# Editing a minibinder against a bacterial CbrC family protein

The target is a bacterial CbrC family protein.

Target sequence: MINKSDLPEFPYHRDPVESKSVRESDAKCECCGKARGIMYDGVIYSVDDPENICPWCIADGSASEKYDGSFFDAYFVDDNHNNIEVAPKYYPEVFCKTIGFSTYNPIGWWVHCNQPAEFVKRDEPYDMIFECKVCGKRHVIEDLD

Starting minibinder: RRRRVRWSEVAKVIREYYKAGASAEEILAALREEFSGSDRRLAPHFDILQVIRRFMFRLRRRR

The predicted pose of the binder on its target:
């Protein structure tokens, strides 16, 4: 059984275990070559399709760099779901260093108080719950199928 | 009731056809065939060709 405390920190994804983003595996990570017992249970959005990427290589950015990819097909949105510009550093910080979760669509990632919110959890069947890291306000974004 | 198709599954098809040199229109046709009978929808107000073209652009991004 994988506990949240067994994982590296992901400032933008609160509970990757609840999100079913990880699985137990004795395989070696294709990025770092280490067998730490835990693999990412999802895809990297890149030309390549590696099977085994460990959470540590996601968190430190080495997997995104190796495969020239991201763990989300996503864009930043305001409260009205309009695309917005944010400081350039946030795209790699959020989409390239955060362990992914399953979606039905490309998704809007909520921005509030001039920075990306933290993904907290899904509220099935369609809702993604985000929480502002500055003020603690929550916002729902639908991921309709 | 059919299972909903995850975006990662759609992206896999887009990636395969992109690598084979397909256009966005050809990829759309492939998606409709691969997921025919699916209750698949994108977010409201969404042009699926635009989604495909944006994804194709991301696949060719390099520094």

All the complexes are modelled, and the binding outcomes are predicted from them rather than measured.

## Lys19Glu and Leu42Ala

The predicted effect of Lys19Glu with Leu42Ala is weaker binding than the starting design, which remains the reference, meaning the best so far. Lys19, in the binder's helix 1, rests against target Val47, while loop residue Leu42 has no stable partner on the target. The candidate cannot be placed reliably, so the contacts cannot tell us which edit hurts.

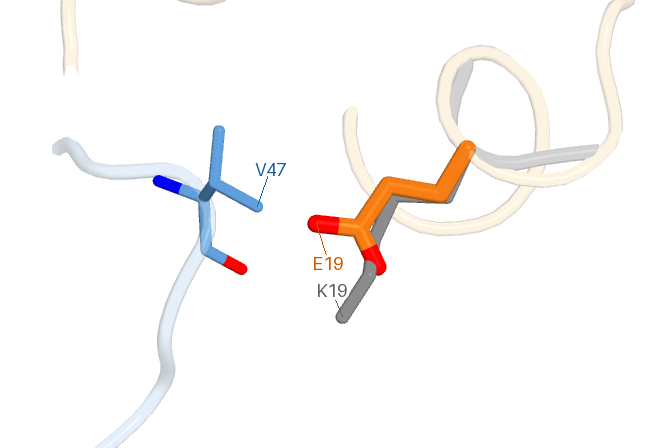
Lys19Glu near target Val47, with the candidate overlaid on the reference pose, the old side chain gray, the new one orange and the target blue. Throughout, dashed lines are the polar contacts of just the one model drawn; the description keeps to bonds found in a majority of the models.

## Leu42Asn and Leu59Tyr

In predicted binding, the Leu42Asn and Leu59Tyr candidate is essentially unchanged, and the reference stays. In helix 3, Leu59 lies against target Ser46 and Val47, whereas tyrosine only grazes target Ser70. Binder position 42 stays off the interface. The leucine's contacts seem dispensable in this setting.

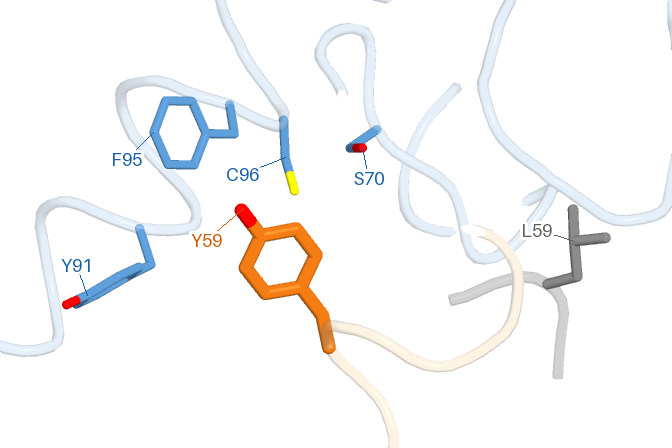
Leu59Tyr with target Ser70, Tyr91, Phe95 and Cys96, the old binder overlaid on the new pose.

## Trp7Tyr and Ser8Glu

Trp7Tyr with Ser8Glu is expected to improve binding, and this candidate becomes the reference. Both edits are in helix 1. Like tryptophan, Tyr7 nestles among target Tyr45, Asp73, Tyr104, Asn105 and Pro106, hydrogen-bonding to Asp73 and, backbone to backbone, to target Thr103.

Glu8 keeps serine's contact with target Val43 and reaches target Ser102 for a new hydrogen bond. That is a plausible source of the gain, although the edits are not separated and binder Arg58 also gains a bond to target Tyr91.

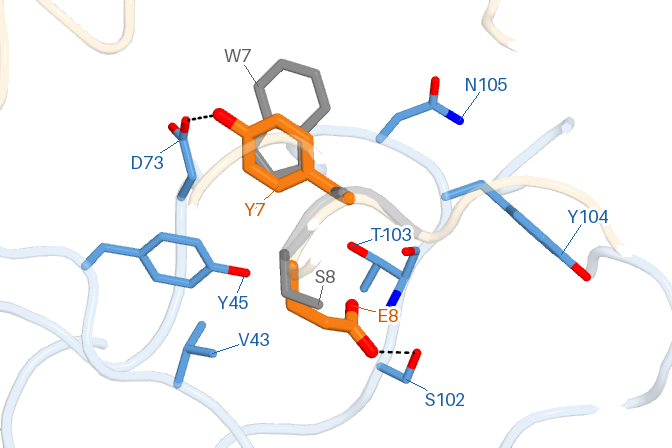
Trp7Tyr and Ser8Glu with target Val43, Tyr45, Asp73 and Ser102 through Asn105.

## Glu8Asp and Arg60Glu

The Glu8Asp and Arg60Glu candidate is predicted to bind less tightly than the reference and is dropped. Aspartate keeps the charge and the contact with target Val43 but loses target Ser102, probably because it is one methylene shorter. Position 60, in helix 3, engages the target in neither form, though an indirect effect is possible.

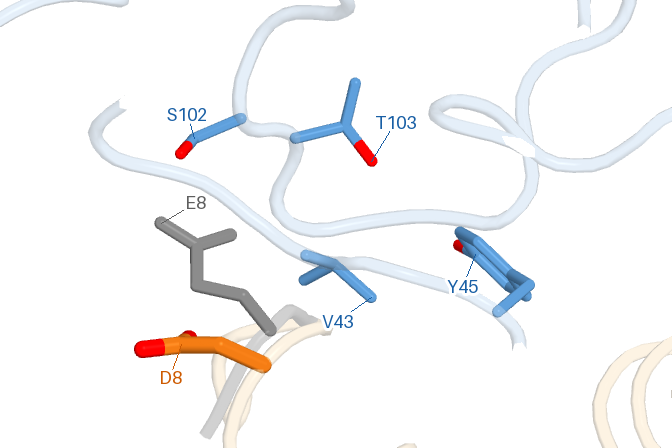
Glu8Asp with target Val43, Tyr45, Ser102 and Thr103.

## Val5Ile, Tyr7His and Lys12Thr

For Val5Ile, Tyr7His and Lys12Thr, the prediction is reduced binding, so none is kept. His7 reproduces tyrosine's contacts, and loop position 5 still just brushes target Tyr104. The visible loss is in helix 1, where Thr12 gives up lysine's salt bridge to target Asp49 and most of its contact with target Val43. Binder Arg62 also loses its bridge to target Asp68, so poorer charge pairing may be responsible.

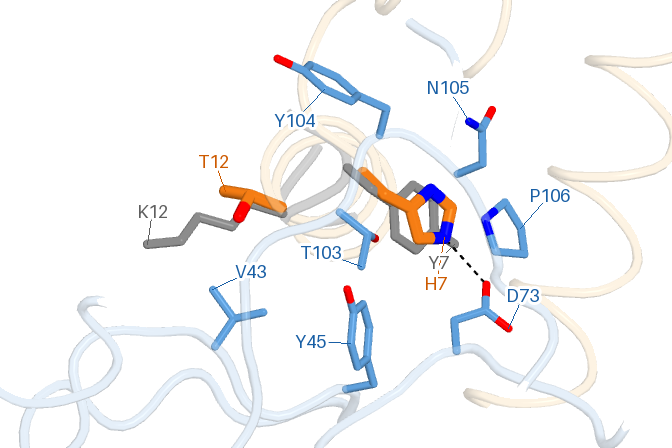
Tyr7His and Lys12Thr with target Val43, Tyr45, Asp73 and Thr103 through Pro106.

## Ala11Phe

With Ala11Phe, computed binding improves on the reference, and the edit is carried forward. This helix 1 position meets target Tyr45 before and after, but a phenyl ring presumably covers more of it than a methyl can. Binder Arg15 and Lys19 gain hydrogen bonds to the target backbone at Asp48 and Val47, and binder Arg1 pairs with target Asp145. Meanwhile, binder Val51 and Arg58 let go of target Pro106 and Tyr91.

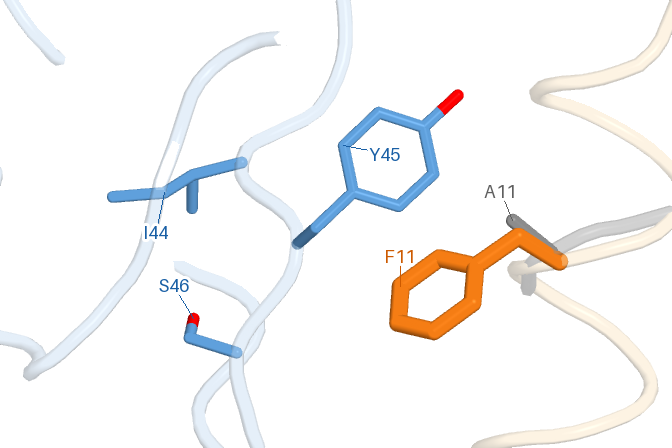
Ala11Phe with target Ile44, Tyr45 and Ser46.

## Arg6Leu

The predicted effect of Arg6Leu is neither stronger nor weaker binding, so arginine stays. From its loop, Arg6 hydrogen-bonds to target Ser102 and Tyr104, while leucine simply leans on them. Binder Arg4 and Glu8 also lose bonds to the target backbone. Nonpolar contact may compensate, or these bonds may gain little in competition with water.

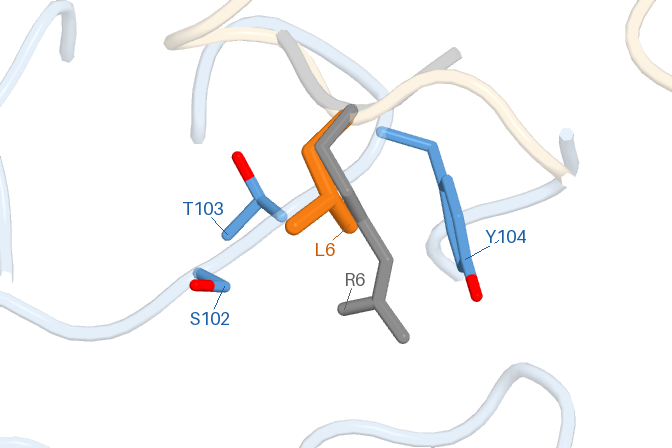
Arg6Leu with target Ser102, Thr103 and Tyr104.

## Tyr18Trp, Leu42Ile and Arg58Phe

Together, Tyr18Trp, Leu42Ile and Arg58Phe are expected to improve binding, and all three enter the reference. In helix 3, position 58 trades a salt bridge with target Asp73 for ring contact with target Tyr45 and Ser46. Trp18, in helix 1, just reaches target Val47, Ile42 stays clear, and binder Phe11 picks up target Val43. Fuller nonpolar coverage of this target loop could explain the gain, but no single edit can take the credit.

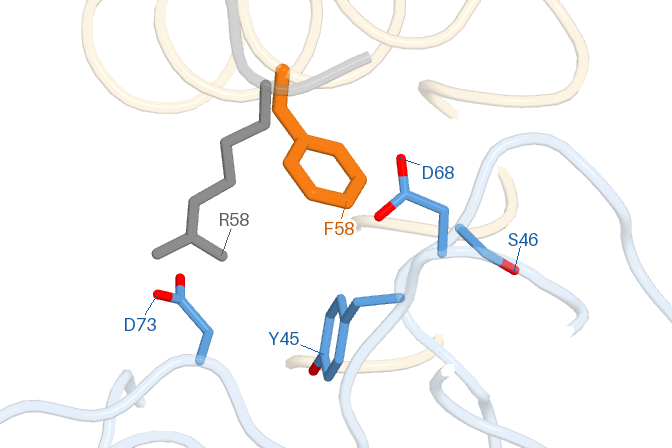
Arg58Phe with target Tyr45, Ser46, Asp68 and Asp73.

## Pro44Gln

The Pro44Gln candidate is predicted to bind far less tightly than the reference and is discarded. Neither residue makes lasting contact with the target, so the contacts do not explain this. Proline restricts the backbone and may hold this binder loop in a useful shape.

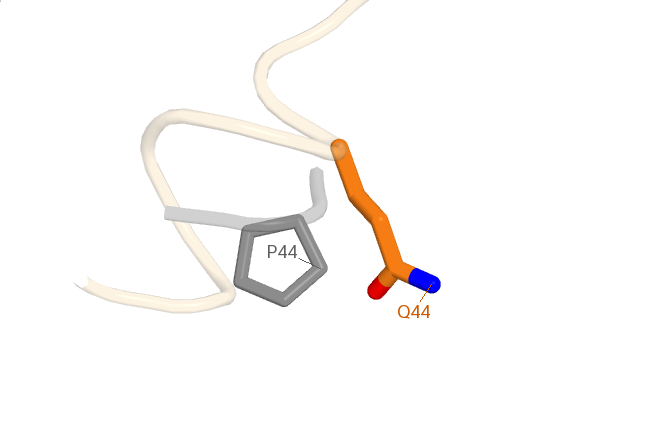
Pro44Gln, with no target residue close enough to draw.

## Pro44Gln and Val51Gly

For Pro44Gln with Val51Gly, the prediction is greatly reduced binding, and the reference stands. Neither position engages the target, yet the pose shifts. Despite some new contacts, binder Phe11 leaves target Val43, and binder Arg54 and Phe55 leave target Asp73. Glycine may loosen helix 3, but Pro44Gln is already very costly alone.

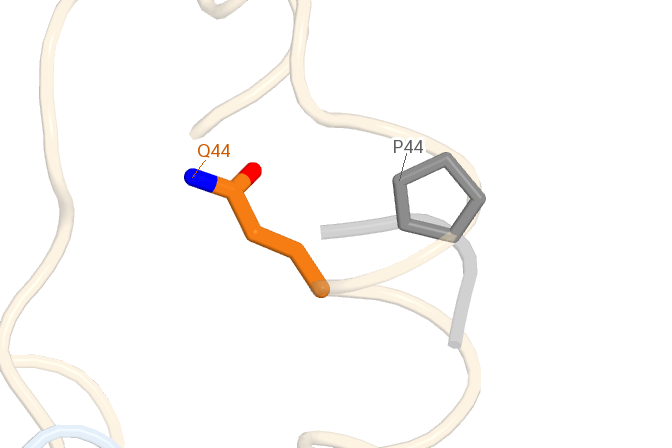
Pro44Gln, the old binder overlaid on the new pose, with no target residue near enough to show.

## Arg2Lys, Val5Leu and Arg15Trp

With Arg2Lys, Val5Leu and Arg15Trp, computed binding falls far below the reference, and the edits are dropped. Loop positions 2 and 5 have only glancing contacts to lose, with target Asp145 and Tyr104.

Arg15, in helix 1, is the likelier cause. It hydrogen-bonds to the target backbone at Ile44, Ser46 and Asp48 and forms a salt bridge with target Asp49. Tryptophan lacks the guanidinium's charge and fan of donors, and retains only contact with target Val47.

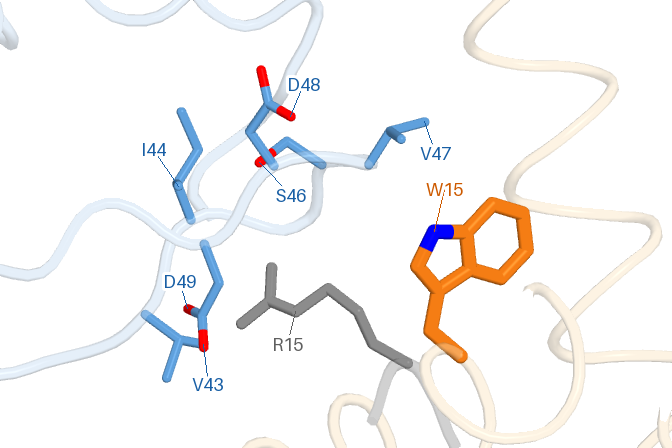
Arg15Trp with target Val43, Ile44 and Ser46 through Asp49.

## Arg1Pro and Ala22His

In predicted binding, the Arg1Pro and Ala22His candidate is about level with the reference, which stays. Arg1 only skims target Asp145, and Pro1 and both residues at binder position 22 have no persistent contact. These loop sites appear to contribute little.

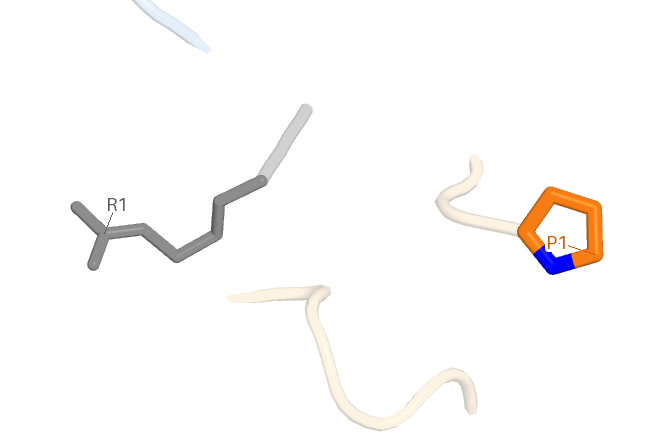
Arg1Pro, the old binder overlaid on the new pose, with no target residue in range.

## Glu8Asp and Phe55Glu

Glu8Asp with Phe55Glu is expected to weaken binding, and neither is kept. Asp8 again misses target Ser102, and it also lacks glutamate's bond to the backbone of target Thr103. In helix 3, Phe55 lies over target Tyr45 and Asp73, whereas glutamate loses that packing and puts a negative charge beside the aspartate. Either change could hurt.

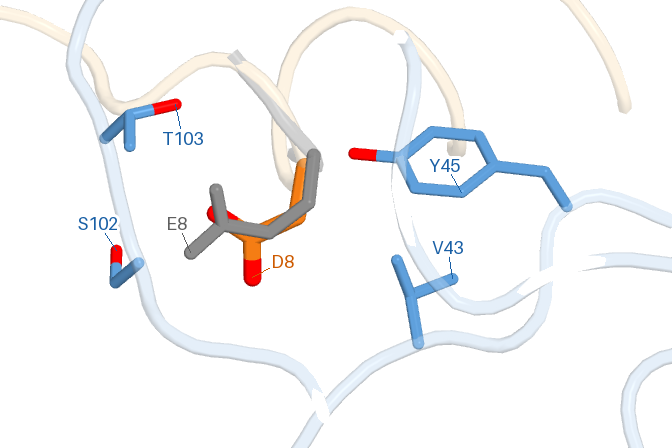
Glu8Asp with target Val43, Tyr45, Ser102 and Thr103.

## Leu59Arg and Arg62Lys

The Leu59Arg and Arg62Lys candidate is predicted to bind less tightly than the reference and is set aside. Both edits lie in helix 3. Arg59 still meets target Val47, but Lys62 loses arginine's salt bridge and backbone hydrogen bond with target Asp68, suggesting that charge alone is insufficient there. Binder Phe58 also slips off target Tyr45.

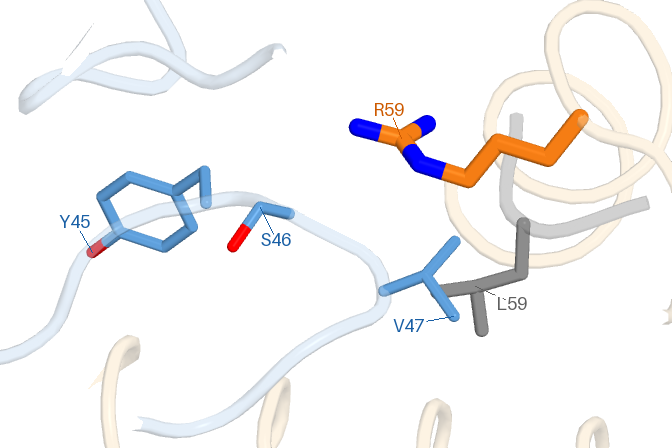
Leu59Arg with target Tyr45, Ser46 and Val47.

## Phe55Pro and Arg62Leu

The computed effect of Phe55Pro with Arg62Leu is much weaker binding, so the reference holds. Binder position 55 loses target Tyr45 and Asp73, position 62 loses target Asp68, and Leu59 between them leaves target Val47. Proline, lacking an amide hydrogen, may also distort helix 3.

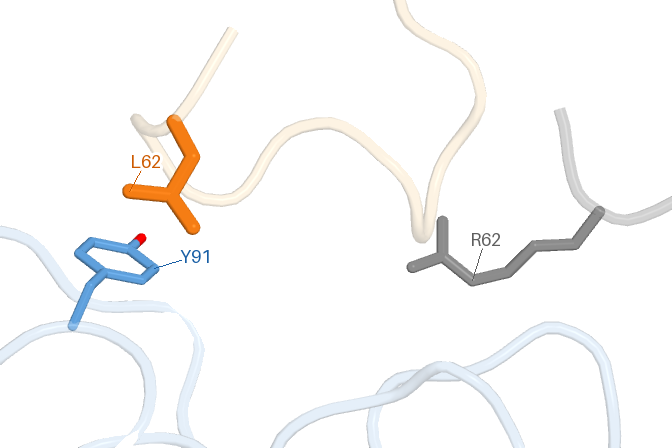
Arg62Leu with target Tyr91, the old binder overlaid on the new pose.

## Tyr7Ile and Phe11Leu

In predicted binding, the Tyr7Ile and Phe11Leu candidate is severely impaired, and it is dropped. In the reference, Tyr7 bonds to target Asp73 and Phe11 covers target Val43 and Tyr45. The replacements stay hydrophobic but give up the rings and the hydroxyl. Those features probably matter, though the new pose is too uncertain to interpret.

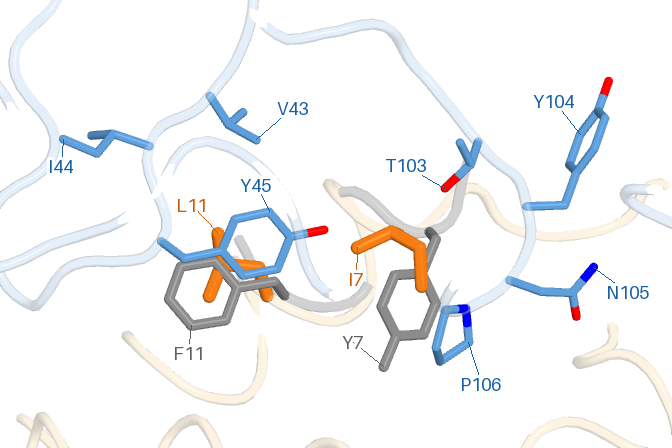
Tyr7Ile and Phe11Leu with target Val43 through Tyr45 and Thr103 through Pro106.

## Tyr7Met and Lys19Arg

Tyr7Met with Lys19Arg is expected to weaken binding greatly, and neither is retained. Met7 keeps the backbone bond to target Thr103 and the packing against target Tyr104 through Pro106, but loses target Asp73. Tryptophan, tyrosine and histidine all bond to that aspartate, which suggests the site prefers a ring bearing a donor. Arg19 may share the blame, since it keeps the backbone bond to target Val47 but no longer rests against it.

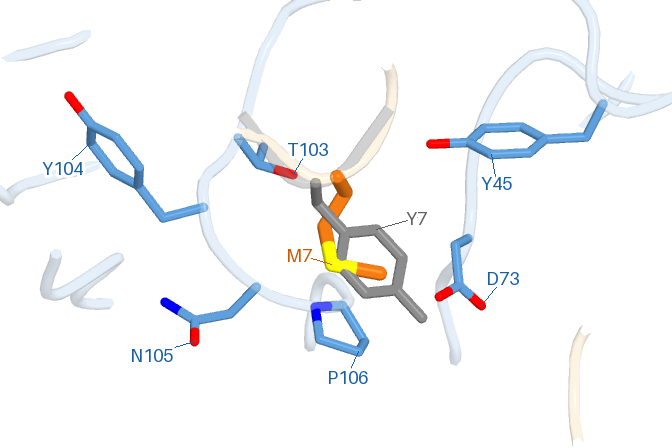
Tyr7Met with target Tyr45, Asp73 and Thr103 through Pro106.

## Ala43Leu and Phe58Tyr

The Ala43Leu and Phe58Tyr candidate is predicted to bind far less tightly than the reference, which stays. Tyr58 bonds to target Asp73 instead of covering target Tyr45 and Ser46, and loop residue Leu43 loses alanine's faint contact with target Asp145. The pose shifts, and binder Phe11, Phe55 and Arg62 each give up an interaction. The hydroxyl may draw the ring out of place, or leucine may crowd its loop.

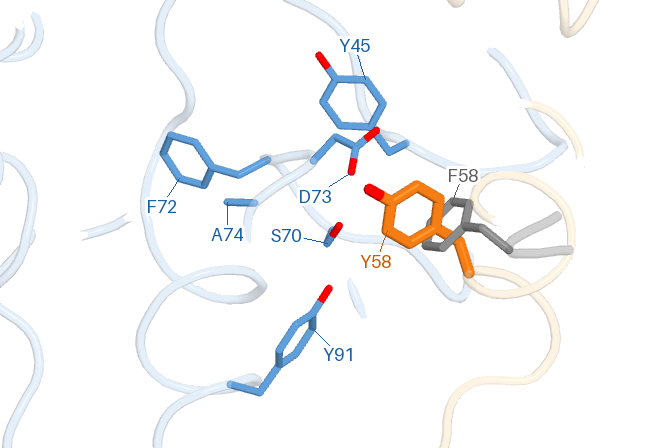
Phe58Tyr with target residues including Tyr45, Phe72 and Asp73, the old binder overlaid on the new pose.

## Ser38Gln and Arg60Asp

For Ser38Gln with Arg60Asp, the prediction is enhanced binding, and both are carried forward. Neither loop position 38 nor helix 3 position 60 has a stable target contact before or after, so the contacts leave this unexplained. Less charge repulsion within the arginine-rich binder is one possibility. Arg60Glu makes a similar charge change in an earlier losing candidate, where Glu8Asp could mask a benefit.

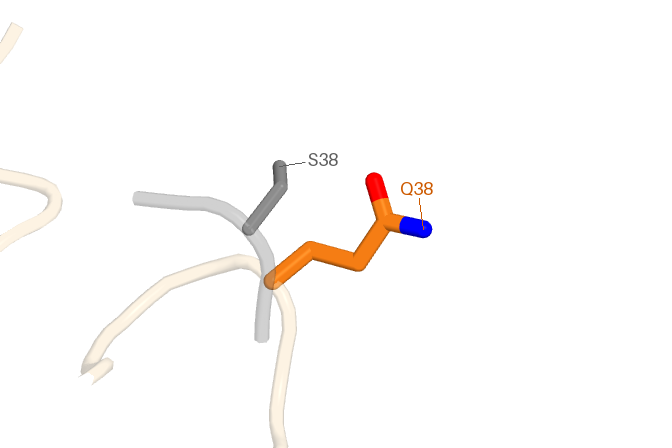
Ser38Gln, with no target residue close enough to draw.

## The final design

This last candidate is the best overall, with a confidently modelled interface and far better predicted binding than the start. It carries Trp7Tyr, Ser8Glu, Ala11Phe, Tyr18Trp, Ser38Gln, Leu42Ile, Arg58Phe and Arg60Asp.

Final minibinder: RRRRVRYEEVFKVIREYWKAGASAEEILAALREEFSGQDRRIAPHFDILQVIRRFMFFLDRRR

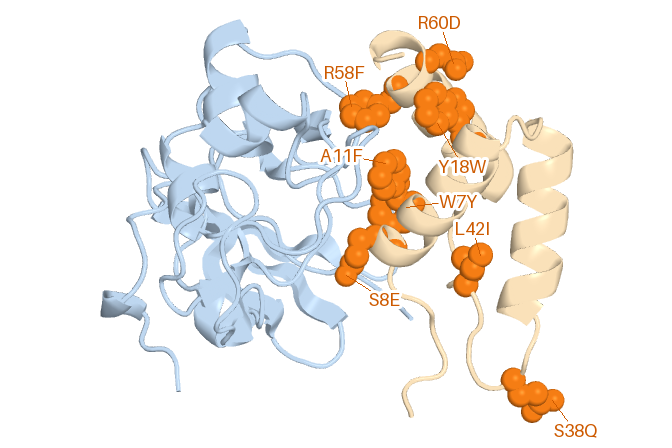
The final complex, with the target pale blue, the binder pale orange and side chains that differ from the start as orange spheres.

## What this target wants from a binder

The predictions favor nonpolar cover over the target loop from Val43 to Val47, supplied by binder Phe11, Trp18, Phe55, Phe58 and Leu59. Phe11 has the cleanest support, because it helps as a lone edit.

Around that patch, they favor polar side chains with suitable reach. Binder position 7 does best in designs with an aromatic donor, such as tyrosine, for target Asp73, and Glu8 reaches target Ser102. Binder Arg15 and Arg62 each combine backbone hydrogen bonding with a salt bridge, to target Asp49 and Asp68 respectively, while binder Lys19 holds target Val47. Most of these preferences are inferred from combined edits.

The predictions disfavor candidates that remove the rings at binder positions 7 and 11, shorten Glu8, replace Arg15 or Arg62, put an acid at 19 or 55, or put proline at 55. Tyr58 with Leu43 also fares badly. Residues away from the contact surface count too: the models favor keeping binder Pro44 and pairing Gln38 with Asp60.